Target: hydrogenase-1 operon protein HyaE from Insolitispirillum peregrinum.

Target sequence: MSVHLDRLQTLGATRLNAATVADFLTAPDCLILVPGNPTRVREANDAAVIFPDLVQAVQAATGRSLAVGFLPSEDETEALRAELGVLAYPCVIAWRNGAFAGVVAHLRPWSEYVSETTALFPAVAA

Starting nanobody, numbered sequentially along the chain: QVQLVETGGGLVQPGGSLRLSCTASGFTLRTGVSTWYRQAPGKQRELVAVILTGLGLTNYTDSVRGRFTISRDNTKNMVYLQMNSLKPEDTAVYYCNVGAADSWGQGTQVTVSS

Modelled complex:
């Protein structure tokens, strides 16, 4: 888990915690990975591995630049996960301009994962 | 069903202060993200301030940082925006949004004019 999350951070994703979350949520379009604990959530590592590809596909489909973050399943982030309404693992959560825009719970077949996530961000007019 | 009521707007001179209130019904503010927005005539609605109501974490758009303060009273189910050092460019209808609500209230008009 931590190797995959470290990779996300190296690729430019924001590690969300009490110090970063309020600034992160002010971005126009936010996508947040919540992988879950890999000892309890078998798909947690897979969700973290595919997340960069999902982001790239959603940006391509919508024409939007997403602020990208992840919310690790640690004790210190439990209250923050509750604030953001996390109910399932793994999930990706969309926030747009300071408001909840939706969630895609659990891993999905790839085309469904892209289409459901894309639907949370209306396309930018060409 | 969630209903939102914004109050506290009015006409003030530059440098003045106003305190806006957002009351939500059918919804509890114990946790979640609440946000104040504003919309000036002919412009898009813009984010002003955000608060995570359980943890008390806040942030602001740059144009209001240091002048506006977002806060909450979870026991009264209210979110506030204290606006100090008001400028003519702060003139707008102000709206709140609480959590995942898609509903918008009518807003409250703030007019800063000499």
């Amino acid at each position: 888990m931590s190797v995959h999350l470290d990779r996300l951070q190296t690729l430019g994703a924001t590690r969300l915690n009490a110090a970063t979350v309020a600034d992160f949520l002010t971005a126009p379009d936010c996508l947040i990975l919540v992988p879950g604990n890999p000892t309890r959530v078998r798909e947690a590592n897979d969700a973290a591995v595919i997340f960069p590809d999902l982001v790239q596909a959603v940006q391509a489909a919508t024409g939007r630049s997403l602020a990208v973050g992840f919310l690790p399943s640690e004790d210190e982030t439990e209250a923050l996960r509750a604030e953001l309404g996390v109910l399932a693992y793994p999930c990706v959560i969309a926030w747009r301009n300071g408001a909840f825009a939706g969630v895609v719970a659990h891993l999905r077949p790839w085309s469904e994962y892209v289409s459901e996530t894309t639907a949370l961000f209306p396309a930018v007019a060409a | 069903q969630v209903q939102l009521v914004e109050t506290g707007g009015g006409l003030v001179q530059p440098g003045g202060s106003l305190r806006l209130s957002c009351t939500a019904s059918g919804f509890t503010l114990r946790t979640g993200v609440s946000t104040w927005y504003r919309q000036a005539p002919g412009k898009q609605r813009e984010l002003v301030a955000v608060i995570l109501t359980g943890l008390g974490l806040t942030n602001y758009t740059d144009s209001v940082r240091g002048r506006f303060t977002i806060s909450r009273d979870n026991t009264k189910n209210m979110v506030y925006l204290q606006m100090n050092s008001l400028k003519p460019e702060d003139t707008a209808v102000y709206y709140c949004n609480v959590g995942a609500a898609d509903s918008w209230g009518q807003g409250t008009q703030v007019t800063v004019s000499s």

All structures and effects here come from computational prediction, not measurement.

## Candidate 1

Q: Binder T35 hydrogen-bonds to the target's G98 backbone, and binder V50 grazes target A22 and T26. Is the T35->I, V50->T variant predicted to bind more strongly than the starting design, our initial reference?

A: No, it is predicted to bind far more weakly, with no reliable pose. Isoleucine lacks threonine's hydrogen-bonding hydroxyl, which may contribute.

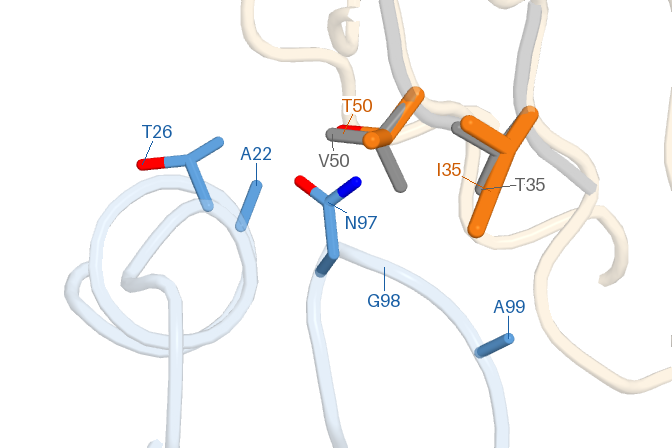
T35->I and V50->T overlaid on the reference pose near target A22, T26 and G98, with old side chains gray, new ones orange and target residues blue. Here and below, any dashes link polar atoms that lie close in one sampled model; the text goes by what most predictions agree on, which may be fewer bonds.

## Candidate 2

Q: Binder L52 rests against target V21, A22 and E83. Any binding benefit from L52->F together with V50->T?

A: None. The pair is a large predicted liability, and its placement is uncertain. The ring may crowd this site, but V50->T, shared with candidate 1, could also be responsible.

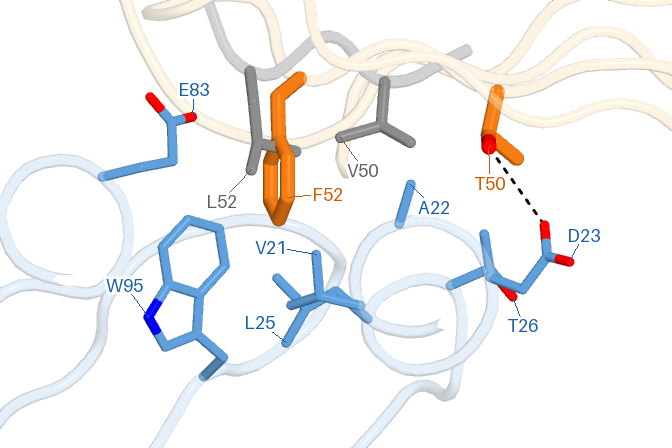
L52->F and V50->T near target V21, A22 and E83.

## Candidate 3

Q: Binder V33 contacts target L25 and W95, while the binder's N97 brushes target A99. How does a variant with V33->I, T35->L, V50->Y and N97->Y compare with the reference in affinity?

A: It is predicted to fall far short, with no dependable binding mode. Added bulk and the loss of T35's hydroxyl are both plausible causes.

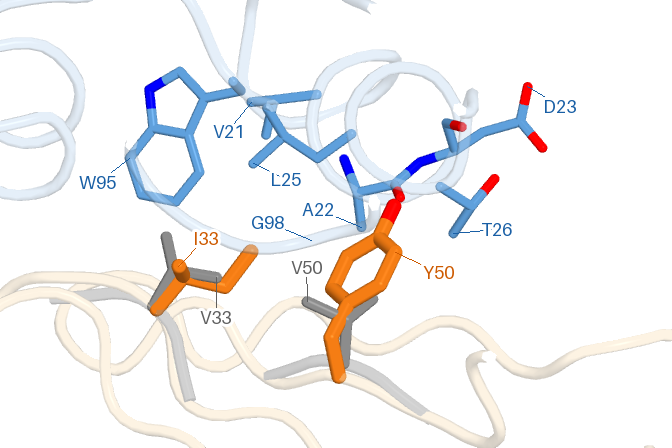
V33->I and V50->Y overlaid on the reference pose near target A22, L25 and W95.

## Candidate 4

Q: Binder L55 lies against target A79, L80 and E83, and its backbone bonds to E83. Binder N59 touches target A22 and T26 and hydrogen-bonds to D23. Do L55->F and N59->R help or hurt?

A: They hurt badly in the prediction, leaving the pose unresolved. Arginine could in principle pair with target D23, but either new side chain may be too large.

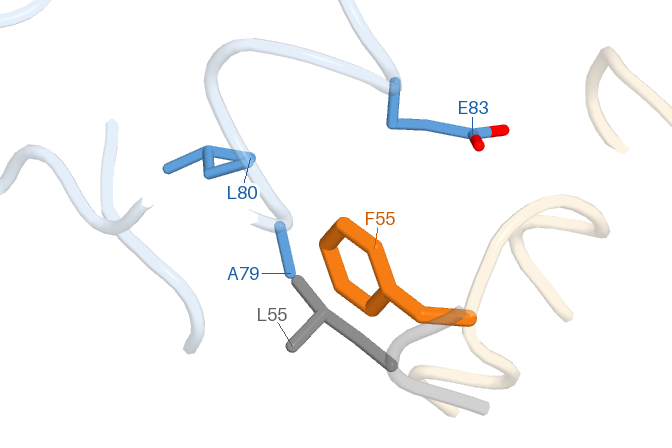
L55->F near target A79, L80 and E83.

## Candidate 5

Q: Binder L57 contacts target A18, and binder T58 skims target A22. Is it correct that combining V33->L, L52->I, L57->Y and T58->G outperforms the reference?

A: No, it is predicted to underperform by a wide margin and finds no convincing pose. Even leucine and isoleucine branch differently, so the hydrophobic fit may suffer, though no substitution is isolated.

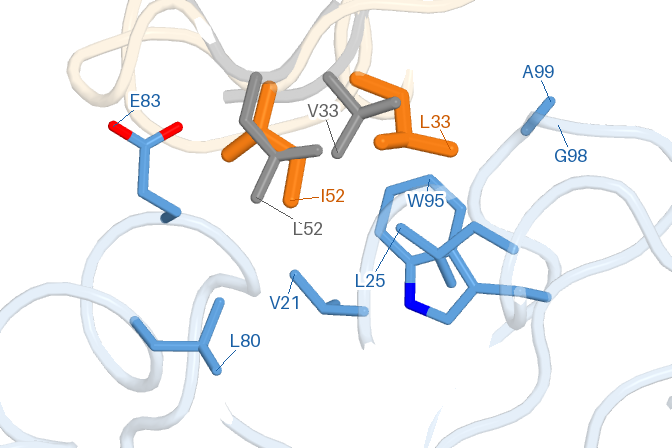
V33->L and L52->I overlaid on the reference pose near target V21, L25 and W95.

## Candidate 6

Q: Binder G32 and G54 both hydrogen-bond to target E83 through their backbones. How would you characterise the impact of G32->R, G54->A, L55->F and L57->F on the bound state?

A: The modelled bound state is greatly destabilised, with no trustworthy geometry. All four add volume, three of them around target E83, so crowding is possible.

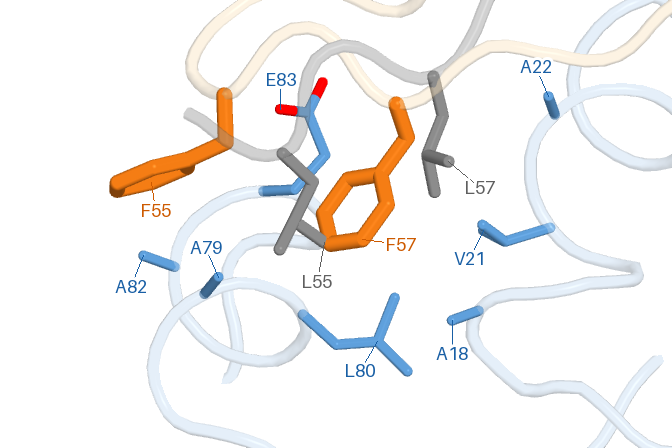
L55->F and L57->F near target A18, A79 and E83.

## Candidate 7

Q: Binder T31 touches target E83, binder N59 bonds to target D23, and binder G99 grazes target F100. Is the T31->V, N59->T, G99->Q variant predicted to bind more strongly?

A: Yes, it is predicted to bind more strongly and becomes the reference. Binder V31 still touches target E83, and binder T59 keeps the bond to target D23 while losing target T26. Binder Q99 hydrogen-bonds to the target's L84 backbone and meets W95. Glutamine's reach may explain the gain, although all three changed together.

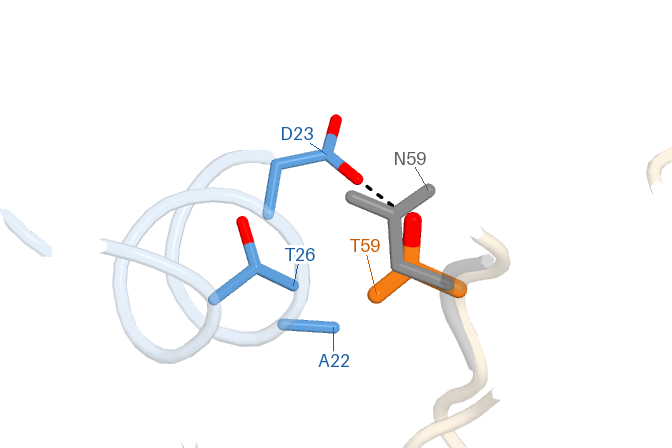
N59->T near target A22, D23 and T26.

## Candidate 8

Q: Binder L55 sits on target A79, L80 and E83, binder L57 on target A18, and binder T59 on target A22 and D23. Binder D102 has no lasting contact. Any binding benefit from L55->S, L57->P, T59->S and D102->N?

A: Yes, a predicted benefit, and all four carry forward. Binder S55 trades packing for an additional hydrogen bond to target E83, whose carboxylate suits a hydroxyl. Binder P57 reaches target V21 as well as A18 and may stiffen the loop. Binder S59 keeps the bond to target D23, and binder N102 remains unengaged.

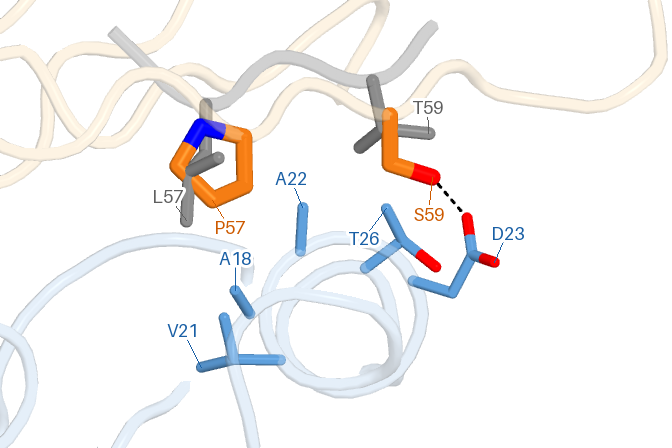
L57->P and T59->S near target A18, V21 and D23.

## Candidate 9

Q: Binder G32 now only brushes target E83, and binder T58 lightly touches target A22 and D23. How does the G32->Y, T58->S variant compare in affinity?

A: It is predicted to fall well below the reference. Binder Y32 gains packing against target A82 and E83, while binder S58 grazes only target A22. These contacts do not explain the drop; perhaps the loop needs glycine's flexibility.

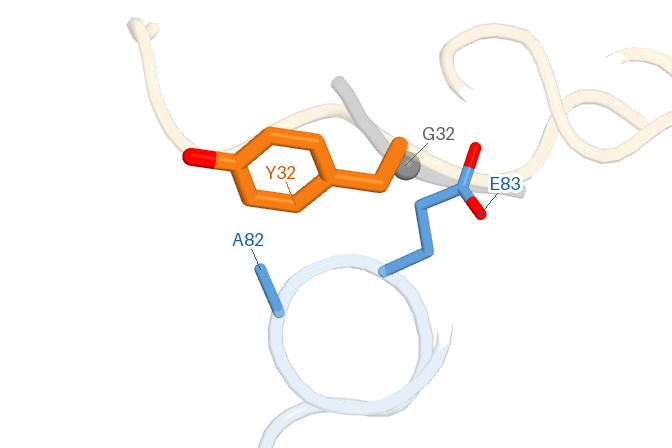
G32->Y near target A82 and E83.

## Candidate 10

Q: Binder G54 offers a backbone hydrogen bond to target E83, and binder T58 sits at the edge of target A22 and D23. Do G54->Q and T58->R help or hurt?

A: They help in the prediction, giving a new reference. Binder Q54 keeps the backbone bond and adds contact with target A79, while binder R58 only skims target A22. Binder T53 regains a backbone bond to target E83, though binder V33 loses target L25. A better hold on E83 may underlie the gain.

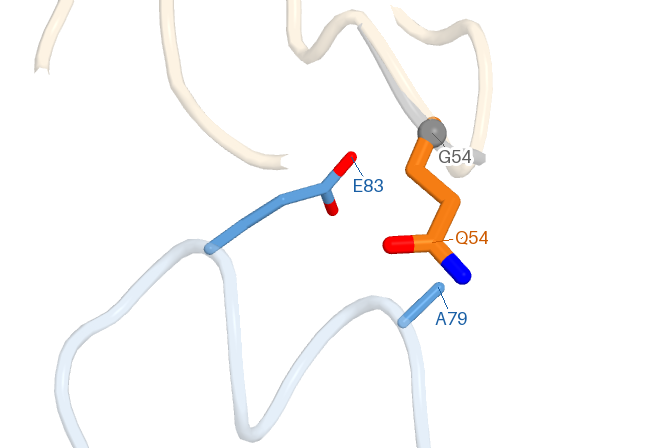
G54->Q near target A79 and E83.

## Candidate 11

Q: Binder V33 contacts target E83 and W95, binder S55 bonds to target E83, and binder S59 to target D23. Is it correct that V33->E, S55->D and S59->G together outperform the reference?

A: No, predicted binding is far worse, and no credible pose emerges. The new carboxylates probably repel target E83, and glycine has no hydroxyl for target D23.

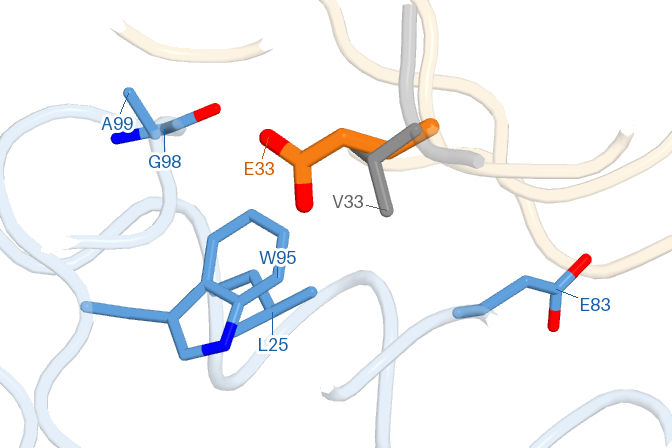
V33->E overlaid on the reference pose near target L25, E83 and W95.

## Candidate 12

Q: Binder L52 nestles against target V21, A22 and E83, while binder Q99 now just grazes target A82 and E83. What do L52->H and Q99->I do to the bound state?

A: They strongly destabilise it in the model, leaving its geometry uncertain. Every replacement of L52 so far accompanies a loss, suggesting that leucine's shape matters, though none is tested alone.

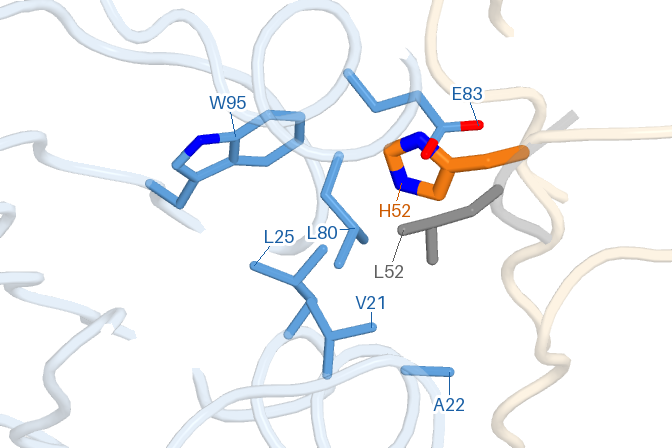
L52->H overlaid on the reference pose near target V21, A22 and E83.

## Candidate 13

Q: Binder S55 and S59 hydrogen-bond to target E83 and D23, respectively. Is the S55->Y, S59->N variant predicted to bind more strongly?

A: No, it is predicted to bind much more weakly and cannot be placed reliably. Asparagine bonded to target D23 in the starting design, so suspicion falls on tyrosine, echoing the losses with phenylalanine at binder position 55.

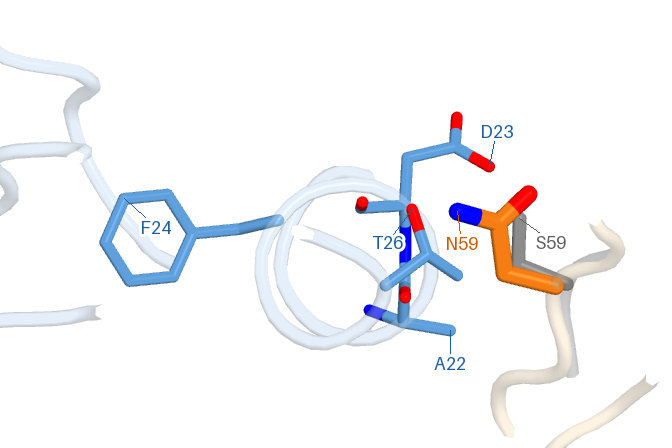
S59->N overlaid on the reference pose near target A22, D23 and T26.

## Candidate 14

Q: Binder V31 now touches target A82, binder G32 brushes target E83, and binder P57 covers target A18 and V21. Any binding benefit from V31->S, G32->N and P57->L?

A: None; they are a large predicted liability. Binder S31 has no lasting contact, and binder N32 still only brushes target E83. Binder L57 loses target V21, and binder L52 loses target A22. Reduced packing or the loss of glycine could be responsible.

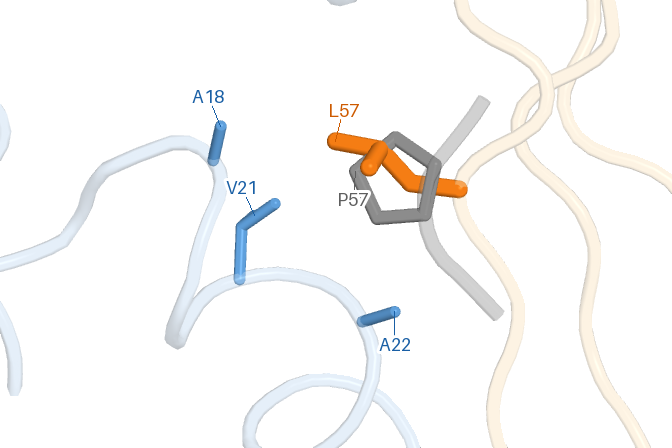
P57->L near target A18, V21 and A22.

## Candidate 15

Q: Binder V31 rests on target A82, and binder S34 makes no steady contact. How does the V31->L, S34->A variant compare in affinity?

A: It is predicted to outperform the reference, and replaces it. Neither new residue holds a contact with the target. Binder Q99 gains packing against target E83, while binder Q54 loses target A79. The contacts offer no clear explanation, so the effect may be indirect.

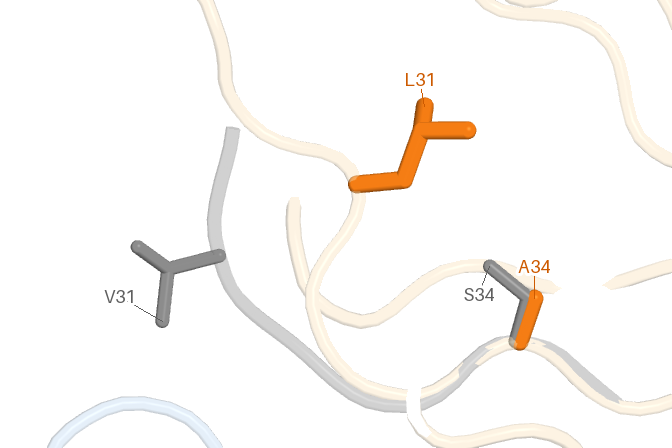
V31->L and S34->A, with the previous binder overlaid on the new pose and no target residue close enough to draw.

## Candidate 16

Q: Binder V33 lies against target E83 and W95, and the backbone of binder T53 bonds to target E83. Do V33->L and T53->I help or hurt?

A: They hurt predicted binding greatly, and the pose shifts. Binder I53 keeps its bond, while binder L33 moves onto target L25, T26 and G98, bonding to G98 backbone to backbone. Binder L31, G32 and V50 also gain contacts. However, binder T35 and Y37 lose their hydrogen bonds to target G98 and N97, which probably outweighs those additions.

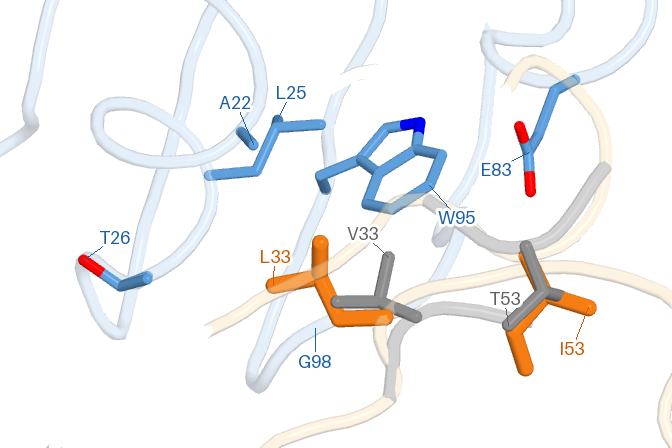
V33->L and T53->I near target L25, E83 and G98, with the previous binder overlaid on the new pose.

## Candidate 17

Q: Binder V33 contacts target E83 and W95, and binder R58 skims target A22. Is it correct that the V33->I, R58->S variant outperforms the reference?

A: No, it is predicted to underperform. Both new residues keep their predecessors' contacts, and binder V50 gains packing against target A22, but binder P57 loses target V21. A subtle change in fit may be responsible, with neither substitution singled out.

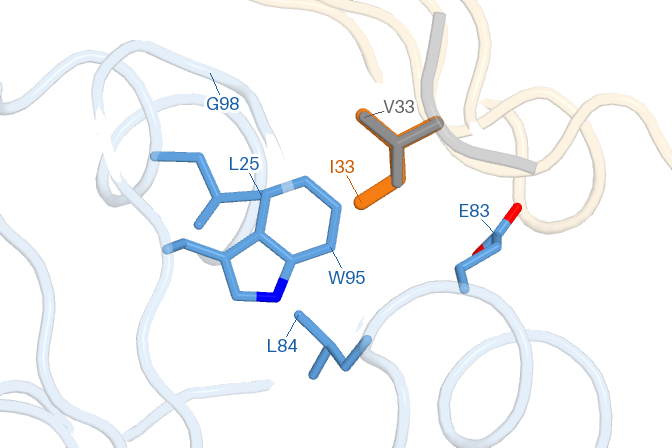
V33->I near target L25, E83 and W95.

## What the predictions favor

Candidate 15 is the best design overall, with a confidently modelled interface and far better predicted binding than the start. It carries T31->L, S34->A, G54->Q, L55->S, L57->P, T58->R, N59->S, G99->Q and D102->N.

Final sequence: QVQLVETGGGLVQPGGSLRLSCTASGFTLRLGVATWYRQAPGKQRELVAVILTQSGPRSYTDSVRGRFTISRDNTKNMVYLQMNSLKPEDTAVYYCNVQAANSWGQGTQVTVSS

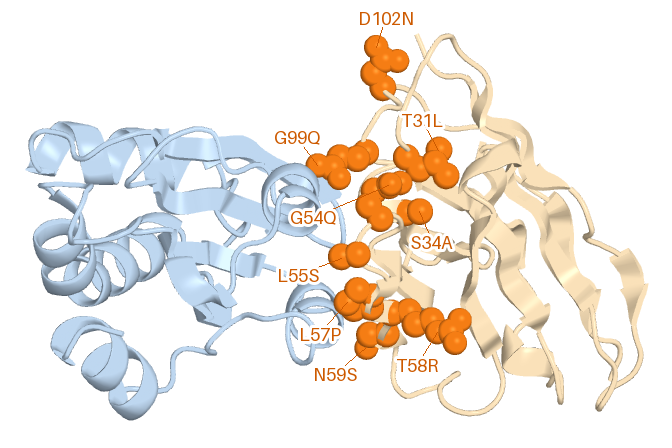
The final complex, with the target pale blue, the binder pale orange and side chains that differ from the start as orange spheres.

Substitutions always came in groups, so preferences at single positions are inferences. The predictions favor surrounding target E83 with hydrogen bonds, from the backbones of binder residues 53 to 55, a small hydroxyl at 55 and glutamine at 99. Target D23 suits serine or threonine at binder position 59 and forms a salt bridge with binder R65.

Compact nonpolar side chains supply the packing: binder V33 against target W95, binder L52 against target V21 and A22, and binder P57 against target A18 and V21. Binder T35 and Y37 hold the target backbone at G98 and N97, with binder L47 alongside on target T26 and N97.

The predictions argue against aromatic rings at binder positions 52, 55 and 57, acidic side chains near target E83, replacing binder G32, enlarging binder V33, and removing the hydroxyl of binder T35.